# Designing a nanobody against a STAS/SEC14 domain protein

The target is a STAS/SEC14 domain-containing protein from an uncultured Sphingomonas species.

Target sequence: MPAAQDQPSFHFDVDVDLGVLCVTLRGFWTLETVERYTAALLAHAAVRASDPPLQGVLTDLRAAHLHRATVERALAEFHRRHAPRIARLAVVVRSSLEAEQAFRISVAEETRSFATVEAALQWLA

Starting nanobody, numbered sequentially along the chain: QVQLVETGGGSVQAGDSLTLSCAASERLDSLFRIGWYRQVPGKEREPVAALTIVVDKTNYADSVEGRFTISRDNAKNTMYLRMSSLKPEDTAVYYCAAKELFLGSSEYDYWGQGTQVTVSS

The predicted pose of the binder on its target:
Amino acid sequence: MPAAQDQPSFHFDVDVDLGVLCVTLRGFWTLETVERYTAALLAHAAVRASDPPLQGVLTDLRAAHLHRATVERALAEFHRRHAPRIARLAVVVRSSLEAEQAFRISVAEETRSFATVEAALQWLA
Amino acid sequence: QVQLVETGGGSVQAGDSLTLSCAASERLDSLFRIGWYRQVPGKEREPVAALTIVVDKTNYADSVEGRFTISRDNAKNTMYLRMSSLKPEDTAVYYCAAKELFLGSSEYDYWGQGTQVTVSS
């Protein structure tokens, strides 16, 4: 079994005080992981249909491996078809390679990369 | 482990002011968020005020906005809830709460034991 931090997973929830959807991705993703993640996001959006619109999204990628091209394309396609209109997406990354991949996946009006969650939150506030 | 202790509750008349204090066993500026909740018997605990430390942002429940102010004194490791223009509807047990780390949720990790505020007509 790979180490727990290398197994593909995700977690997300809304910080209602900030109006931010907070997403953490982990491990080396597969198309199966994308299917579970996107299904969970759609279900979450349905539950939130009556809630106020989110101000932005923070995605923490520091525990995820750079995605394979097939995974990148699947995530980009999902966001193009299903993402709500989002003014700001902050991505927290370890390197410029992860940032460049996140920019290719993003459909937000503004996307910026940060080394820390604190800096990302300060920009989103 | 953060320990939180509320003080300052009591009985007051409608229109009065009251300030609650919450002493923390850890530095406030090392926490992600501090806040106040209240609970009326038979009802769920509800948020009153929050302060997200890293961005210095306050949030208030609609029912208390303009009347209540959350604040802190880092030197004393104490947060406050200043309540003015109190109404009988503000009668509740008030809890302070703290969230140590950003984990992408709104849940608080640590809670005080609560202090009663009673507002008479």
């Amino acid at each position: 079994m790979p180490a727990a931090q290398d197994q593909p997973s995700f977690h997300f929830d809304v910080d209602v005080d900030l109006g931010v959807l907070c997403v953490t991705l982990r491990g080396f993703w597969t198309l199966e992981t994308v299917e579970r993640y996107t299904a969970a996001l759609l279900a979450h959006a349905a539950v939130r249909a009556s809630d106020p619109p989110l101000q932005g999204v923070l995605t923490d990628l520091r525990a995820a491996h750079l995605h394979r091209a097939t995974v990148e394309r699947a995530l980009a396609e999902f966001h193009r078809r299903h993402a709500p209109r989002i003014a700001r997406l902050a991505v927290v990354v370890r390197s410029s390679l992860e940032a460049e991949q996140a920019f290719r996946i993003s459909v937000a009006e503004e996307t910026r990369s940060f080394a820390t969650v604190e800096a990302a939150l300060q920009w989103l506030a | 482990q953060v320990q939180l202790v509320e003080t300052g509750g009591g009985s007051v008349q409608a229109g009065d002011s009251l300030t609650l204090s919450c002493a923390a066993s850890e530095r406030l500026d090392s926490l992600f968020r501090i806040g106040w909740y209240r609970q009326v018997p038979g009802k769920e605990r509800e948020p009153v005020a929050a302060l997200t430390i890293v961005v210095d942002k306050t949030n208030y429940a609609d029912s208390v906005e303009g009347r209540f102010t959350i604040s802190r004194d880092n030197a004393k490791n104490t947060m406050y809830l200043r309540m003015s223009s109190l109404k009988p509807e503000d009668t509740a047990v008030y809890y302070c709460a703290a969230k140590e780390l950003f984990l992408g949720s709104s849940e608080y990790d640590y809670w005080g034991q609560g202090t009663q505020v009673t507002v008479s007509s």

All structures and outcomes here are computed predictions, not measurements, and real binding may differ.

## Tyr57, Pro102 and Lys104

What happens with tyrosine in place of the nanobody's Lys57 (CDR2), proline in place of Phe102 and lysine in place of Gly104 (both CDR3)?

The variant is predicted to bind worse, so the start remains the incumbent, the best design so far. Neither docks convincingly, leaving no contacts to interpret.

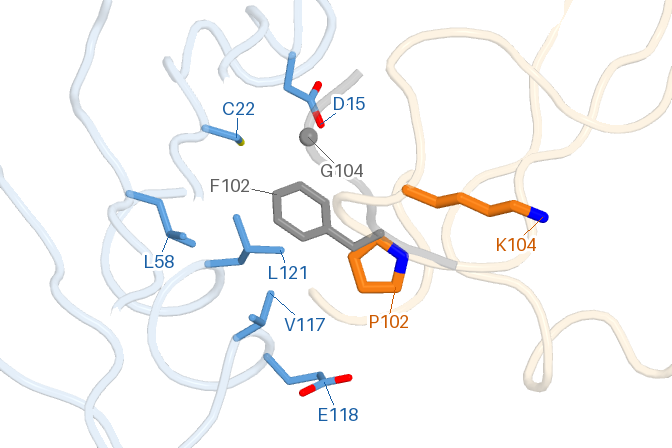
Pro102 and Lys104 near target Asp15, Cys22 and Leu121, with old side chains gray, new ones orange and target residues blue. Only one of the repeated predictions is pictured each time, with dashes for its possible hydrogen bonds; the text counts only contacts that most of the models share.

## Leu32, Leu50 and Tyr104

What about leucine in place of both Phe32 (CDR1) and Ala50 (CDR2), with tyrosine in place of Gly104?

Predicted binding is worse. Again, there is no reliable pose to explain why.

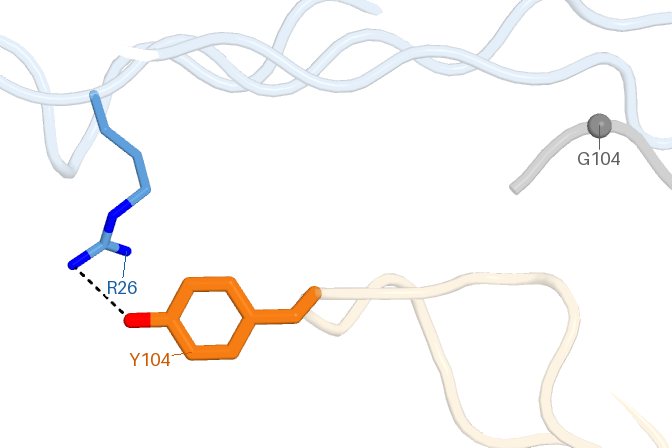
Tyr104 near target Arg26, with the old binder overlaid on the new pose.

## Arg32, His33 and Ala105

How do arginine in place of Phe32, histidine in place of Arg33 (CDR1) and alanine in place of Ser105 (CDR3) fare?

This design is also predicted to bind worse, and its placement remains uncertain.

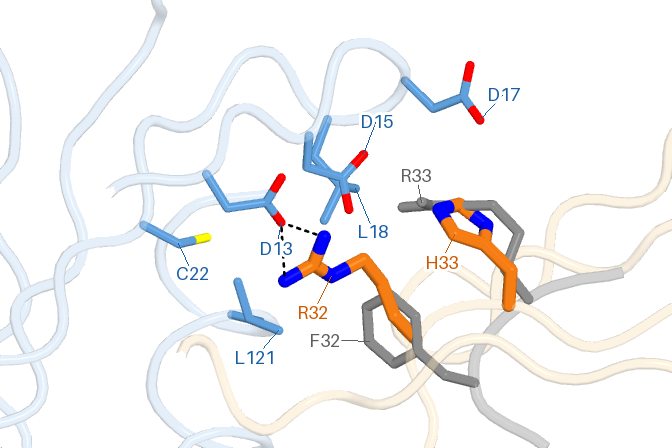
Arg32 and His33 near target Asp13, Asp15 and Asp17.

## Pro103

What does proline in place of Leu103 do in CDR3?

The nanobody is predicted to bind better and becomes the incumbent. A credible pose emerges, although Pro103 only grazes target Cys22 and Thr24. Proline restricts the backbone, so it may help by shaping the loop.

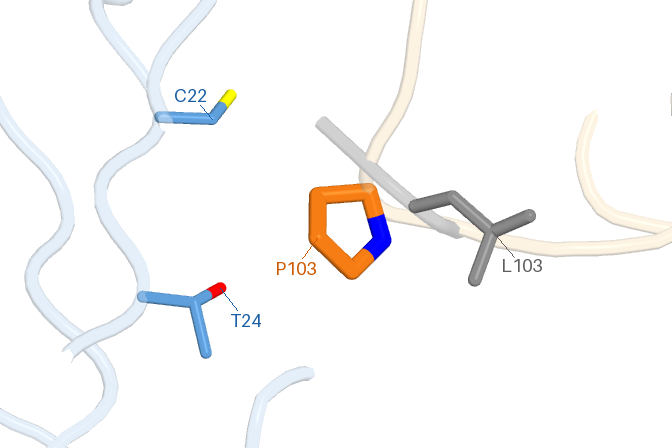
Proline replacing Leu103, near target Cys22 and Thr24.

## Leu33, Gln52 and Asn105

What follows from leucine in place of Arg33, glutamine in place of Thr52 (CDR2) and asparagine in place of Ser105?

Predicted binding is far worse, and the pose becomes unreliable. In the incumbent, Arg33 forms salt bridges with target Asp15 and Asp17, Thr52 rests against target Leu18, and Ser105 brushes target Asp13. Losing the positive charge is a plausible cause, though this round cannot isolate it.

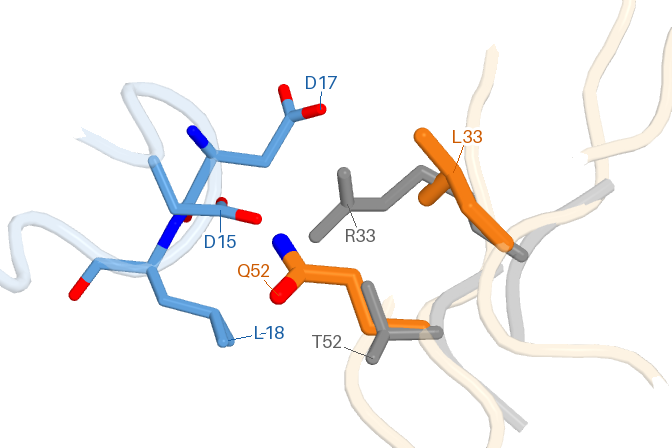
Leu33 and Gln52 overlaid on the earlier pose, near target Asp15, Asp17 and Leu18.

## His33, Thr54 and Val102

How about histidine in place of Arg33, threonine in place of Val54 (CDR2) and valine in place of Phe102?

The variant is predicted to bind far worse, with no dependable placement. Beforehand, Val54 meets target Glu118 and makes a backbone hydrogen bond to target Gln122, while Phe102 covers target Asp15, Cys22, Val117 and Leu121. Mostly neutral histidine, polar threonine and smaller valine could each contribute.

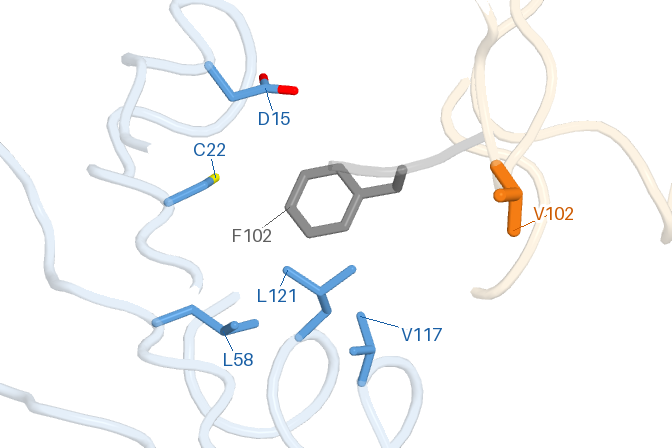
Val102 overlaid on the earlier pose, near target Cys22, Val117 and Leu121.

## Ile57, Ser104 and Glu106

What comes of isoleucine in place of Lys57, serine in place of Gly104 and glutamate in place of Ser106 (CDR3)?

Binding is predicted to be far worse, and the pose is again uncertain. Isoleucine cannot reproduce Lys57's side-chain hydrogen bond to the backbone of target Asp17. The incumbent's Gly104 and Ser106 only skim the target, but glutamate may be unwelcome near its acidic surface.

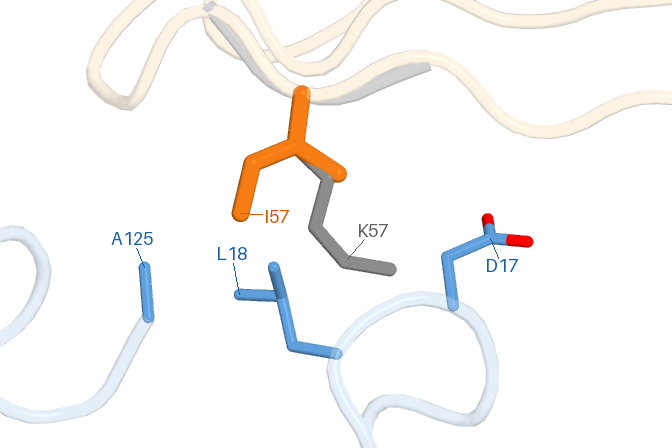
Ile57 overlaid on the earlier pose, near target Asp17 and Leu18.

## Lys33

Does lysine in place of Arg33 matter?

Yes: the design is predicted to bind better and takes over as incumbent. Lysine keeps both salt bridges while giving up arginine's packing against target Asp17. Pro103 now settles against target Cys22, and Gly104 gains a backbone hydrogen bond to target Asp13. The slimmer cation may let CDR3 sit closer.

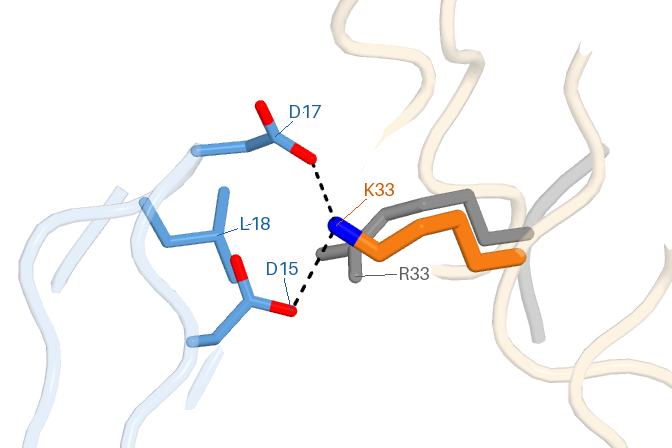
Lysine replacing Arg33, beside target Asp15 and Asp17.

## Pro55

What does proline in place of Val55 do in CDR2?

Predicted binding is far worse, without a trustworthy pose. Valine lies against target Leu121, Gln122 and Ala125, at the end of a helix. Proline may spoil that fit or distort the loop.

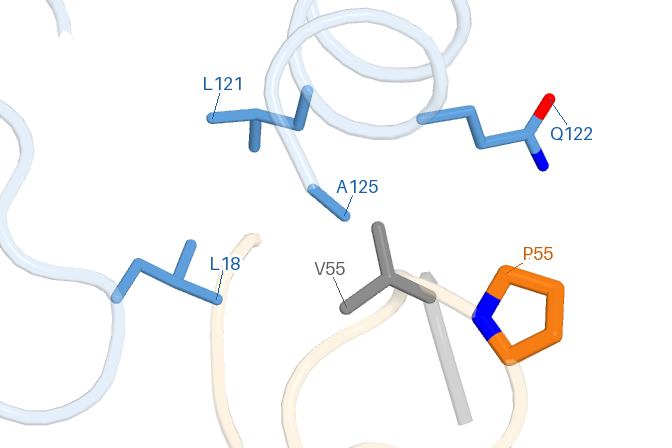
Proline replacing Val55, near target Leu121, Gln122 and Ala125.

## Tyr32, Lys100 and Trp102

How do tyrosine in place of Phe32, lysine in place of Glu100 (CDR3) and tryptophan in place of Phe102 fare?

The combination is predicted to bind better, and all three carry forward. Position 32 trades packing against target Asp15 and Leu121 for a hydrogen bond to that aspartate. Trp102 keeps phenylalanine's contacts with target Asp13, Asp15, Cys22 and Leu121, adding Val14 and a hydrogen bond to Asp13. Val55 also reaches target Leu18, while Lys100, like the glutamate, has no lasting contact.

Aromatic side chains that donate hydrogen bonds plausibly suit this mixed acidic and greasy patch, but no single replacement can be credited.

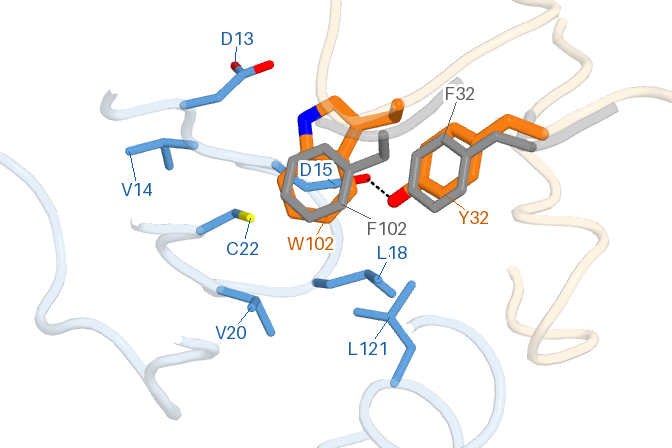
Trp102 and Tyr32 near target Asp13, Asp15, Cys22 and Leu121.

## Ser29

What does serine in place of Asp29 change in CDR1?

Predicted binding is about the same, so the incumbent stays. Neither residue consistently touches the target.

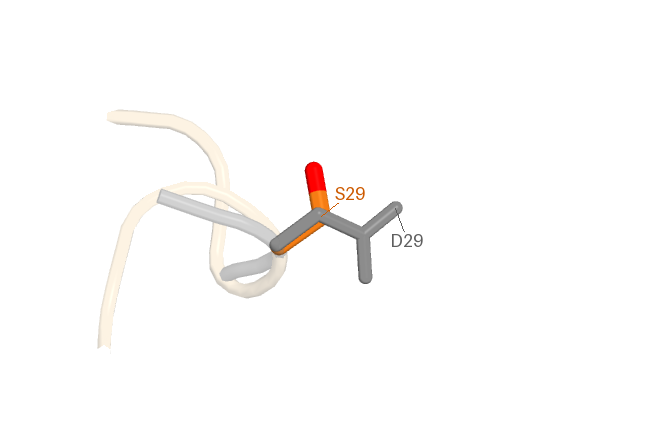
Serine replacing Asp29, with no target residue close enough to draw.

## Thr101, Ala105 and Lys108

What about threonine in place of Leu101, alanine in place of Ser105 and lysine in place of Tyr108, all in CDR3?

This version is predicted to bind better and becomes the incumbent. Positions 101 and 108 make no stable contact before or after, and Ala105 gains only glancing contact with target His11 and Thr24. However, Trp102 leaves target Asp13 and gains target Leu58, Asp60 and Val117, while Val55 releases target Leu18. The benefit may be indirect, with a rearranged loop seating tryptophan in more hydrophobic surroundings.

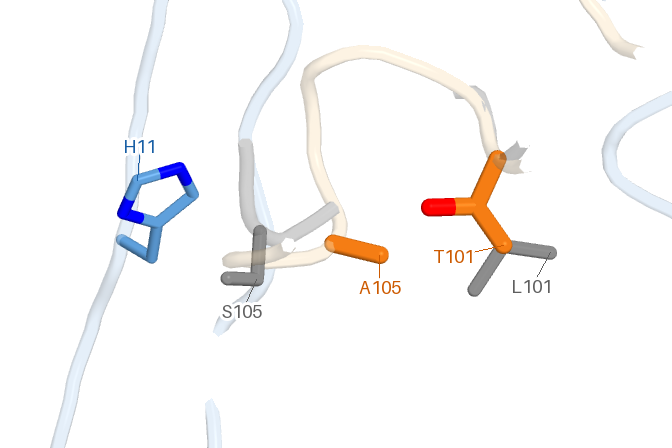
Ala105 and Thr101 with target His11, the old binder overlaid on the new pose.

## Asp59, Ala103 and Phe106

What results from aspartate in place of Asn59 (CDR2), alanine in place of Pro103 and phenylalanine in place of Ser106?

The design is predicted to bind far worse. Asn59's hydrogen bond to the backbone of target Asp17 gives way to a close pairing of negative charges. Ala103 loses proline's backbone hydrogen bond to target His11 and its packing against target Asp13. Either change could be costly, whereas Phe106 meets target His11 as serine does.

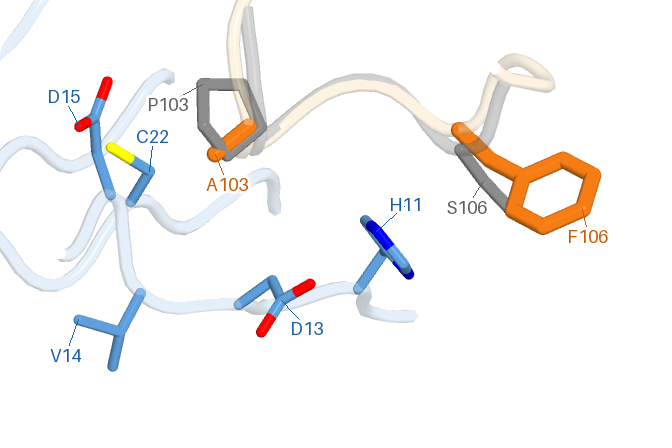
Ala103 and Phe106 near target His11, Asp13 and Cys22.

## Phe50, Val103 and Asp104

How about phenylalanine in place of Ala50, valine in place of Pro103 and aspartate in place of Gly104?

Predicted binding is far worse. Position 50 merely grazes target Asp17 either way. Val103 keeps only target Cys22 among proline's partners, and Asp104 loses glycine's backbone hydrogen bond to target Thr24. Packing against target His11 passes from Ser106 to Ala105, suggesting a displaced loop.

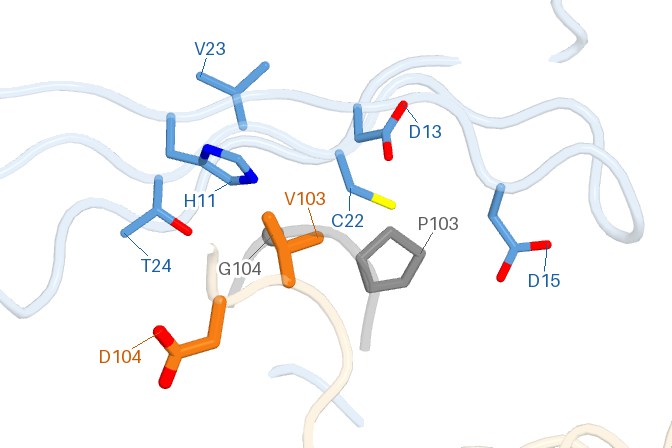
Val103 and Asp104 near target His11, Cys22 and Thr24.

## Thr106

Does threonine in place of Ser106 matter?

Predicted binding hardly changes, and serine stays. Threonine touches target His11 more lightly, apparently at little cost.

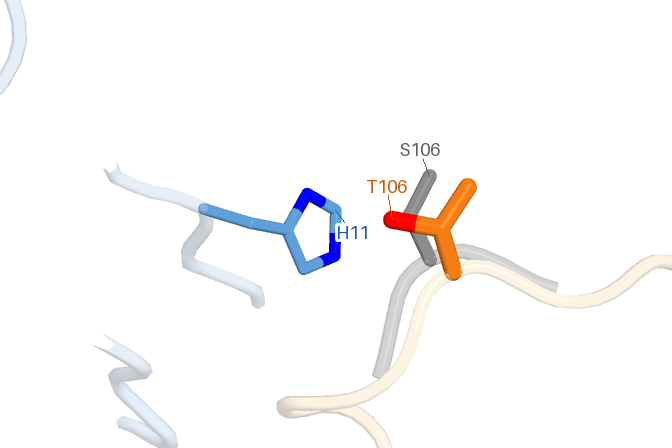
Threonine replacing Ser106, beside target His11.

## Gln104

What happens with glutamine in place of Gly104?

The nanobody is predicted to bind worse. Glutamine loses the backbone hydrogen bond to target Thr24 and only brushes target His11 and Asp13. Pro103's hydrogen bond and Ser106's packing with target His11 also disappear, as does the incumbent's contact between Tyr32 and target Leu121. This turn probably depends on glycine's small size or backbone freedom.

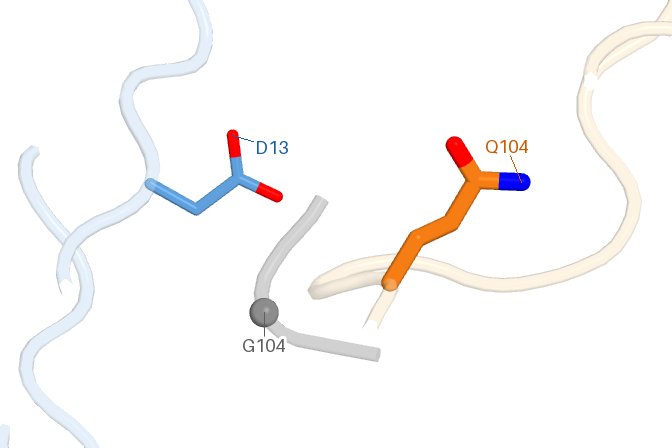
Gln104 near target Asp13, with the old binder overlaid on the new pose.

## Asn106

How does asparagine in place of Ser106 fare?

The variant is predicted to bind about as well, leaving the incumbent unchanged. Both residues rest against target His11, suggesting that several small polar side chains fit.

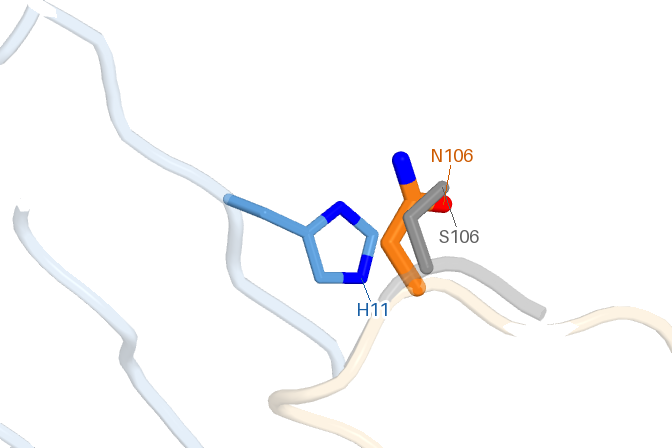
Asparagine replacing Ser106, beside target His11.

## Leu33

What does leucine in place of Lys33 do?

Binding is predicted to be far worse. Both salt bridges vanish, leaving faint contact with target Asp17. Made alone, this replacement supports the inference that position 33 needs a positive charge.

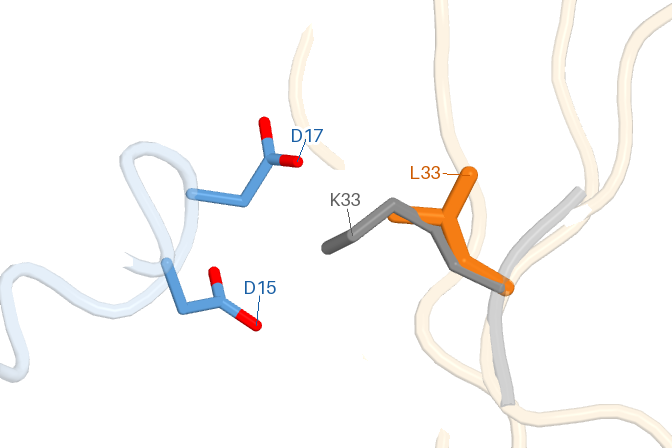
Leucine replacing Lys33, near target Asp15 and Asp17.

## What this target wants

The best design, predicted to bind far better than the start, carries Tyr32, Lys33, Lys100, Thr101, Trp102, Pro103, Ala105 and Lys108.

Final sequence: QVQLVETGGGSVQAGDSLTLSCAASERLDSLYKIGWYRQVPGKEREPVAALTIVVDKTNYADSVEGRFTISRDNAKNTMYLRMSSLKPEDTAVYYCAAKKTWPGASEKDYWGQGTQVTVSS

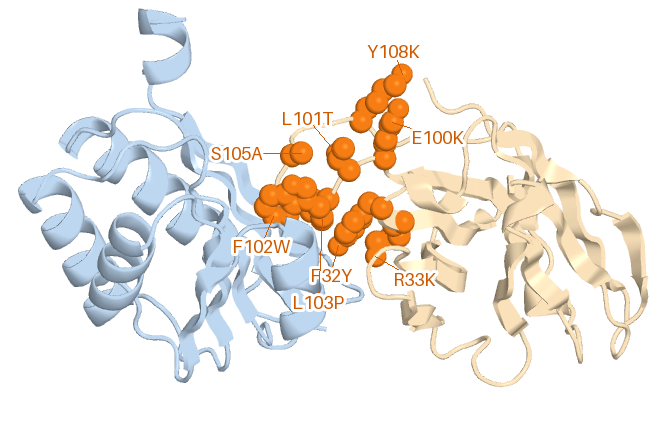
The final complex, with the target pale blue, the binder pale orange and changed side chains as orange spheres.

The predictions favor a cation at binder position 33, preferably lysine, bridging target Asp15 and Asp17. Hydrogen-bond donors surround it: Tyr32 for target Asp15, and Lys57 and Asn59 for the backbone of target Asp17. Compact CDR2 side chains supply packing, Thr52 against target Leu18 and Val54 and Val55 against the helix around target Leu121.

In CDR3, they favor a large aromatic at 102, against target Cys22, Leu58, Asp60 and Val117, followed by Pro103 and Gly104, which make backbone hydrogen bonds to the target's strands. Position 29 tolerates serine, and 106 accepts small polar residues.

They disfavor an uncharged residue at 33, proline at 55 and bulk at 104. Combined replacements also argue, less firmly, against removing Pro103 or bringing negative charge near the target's aspartates.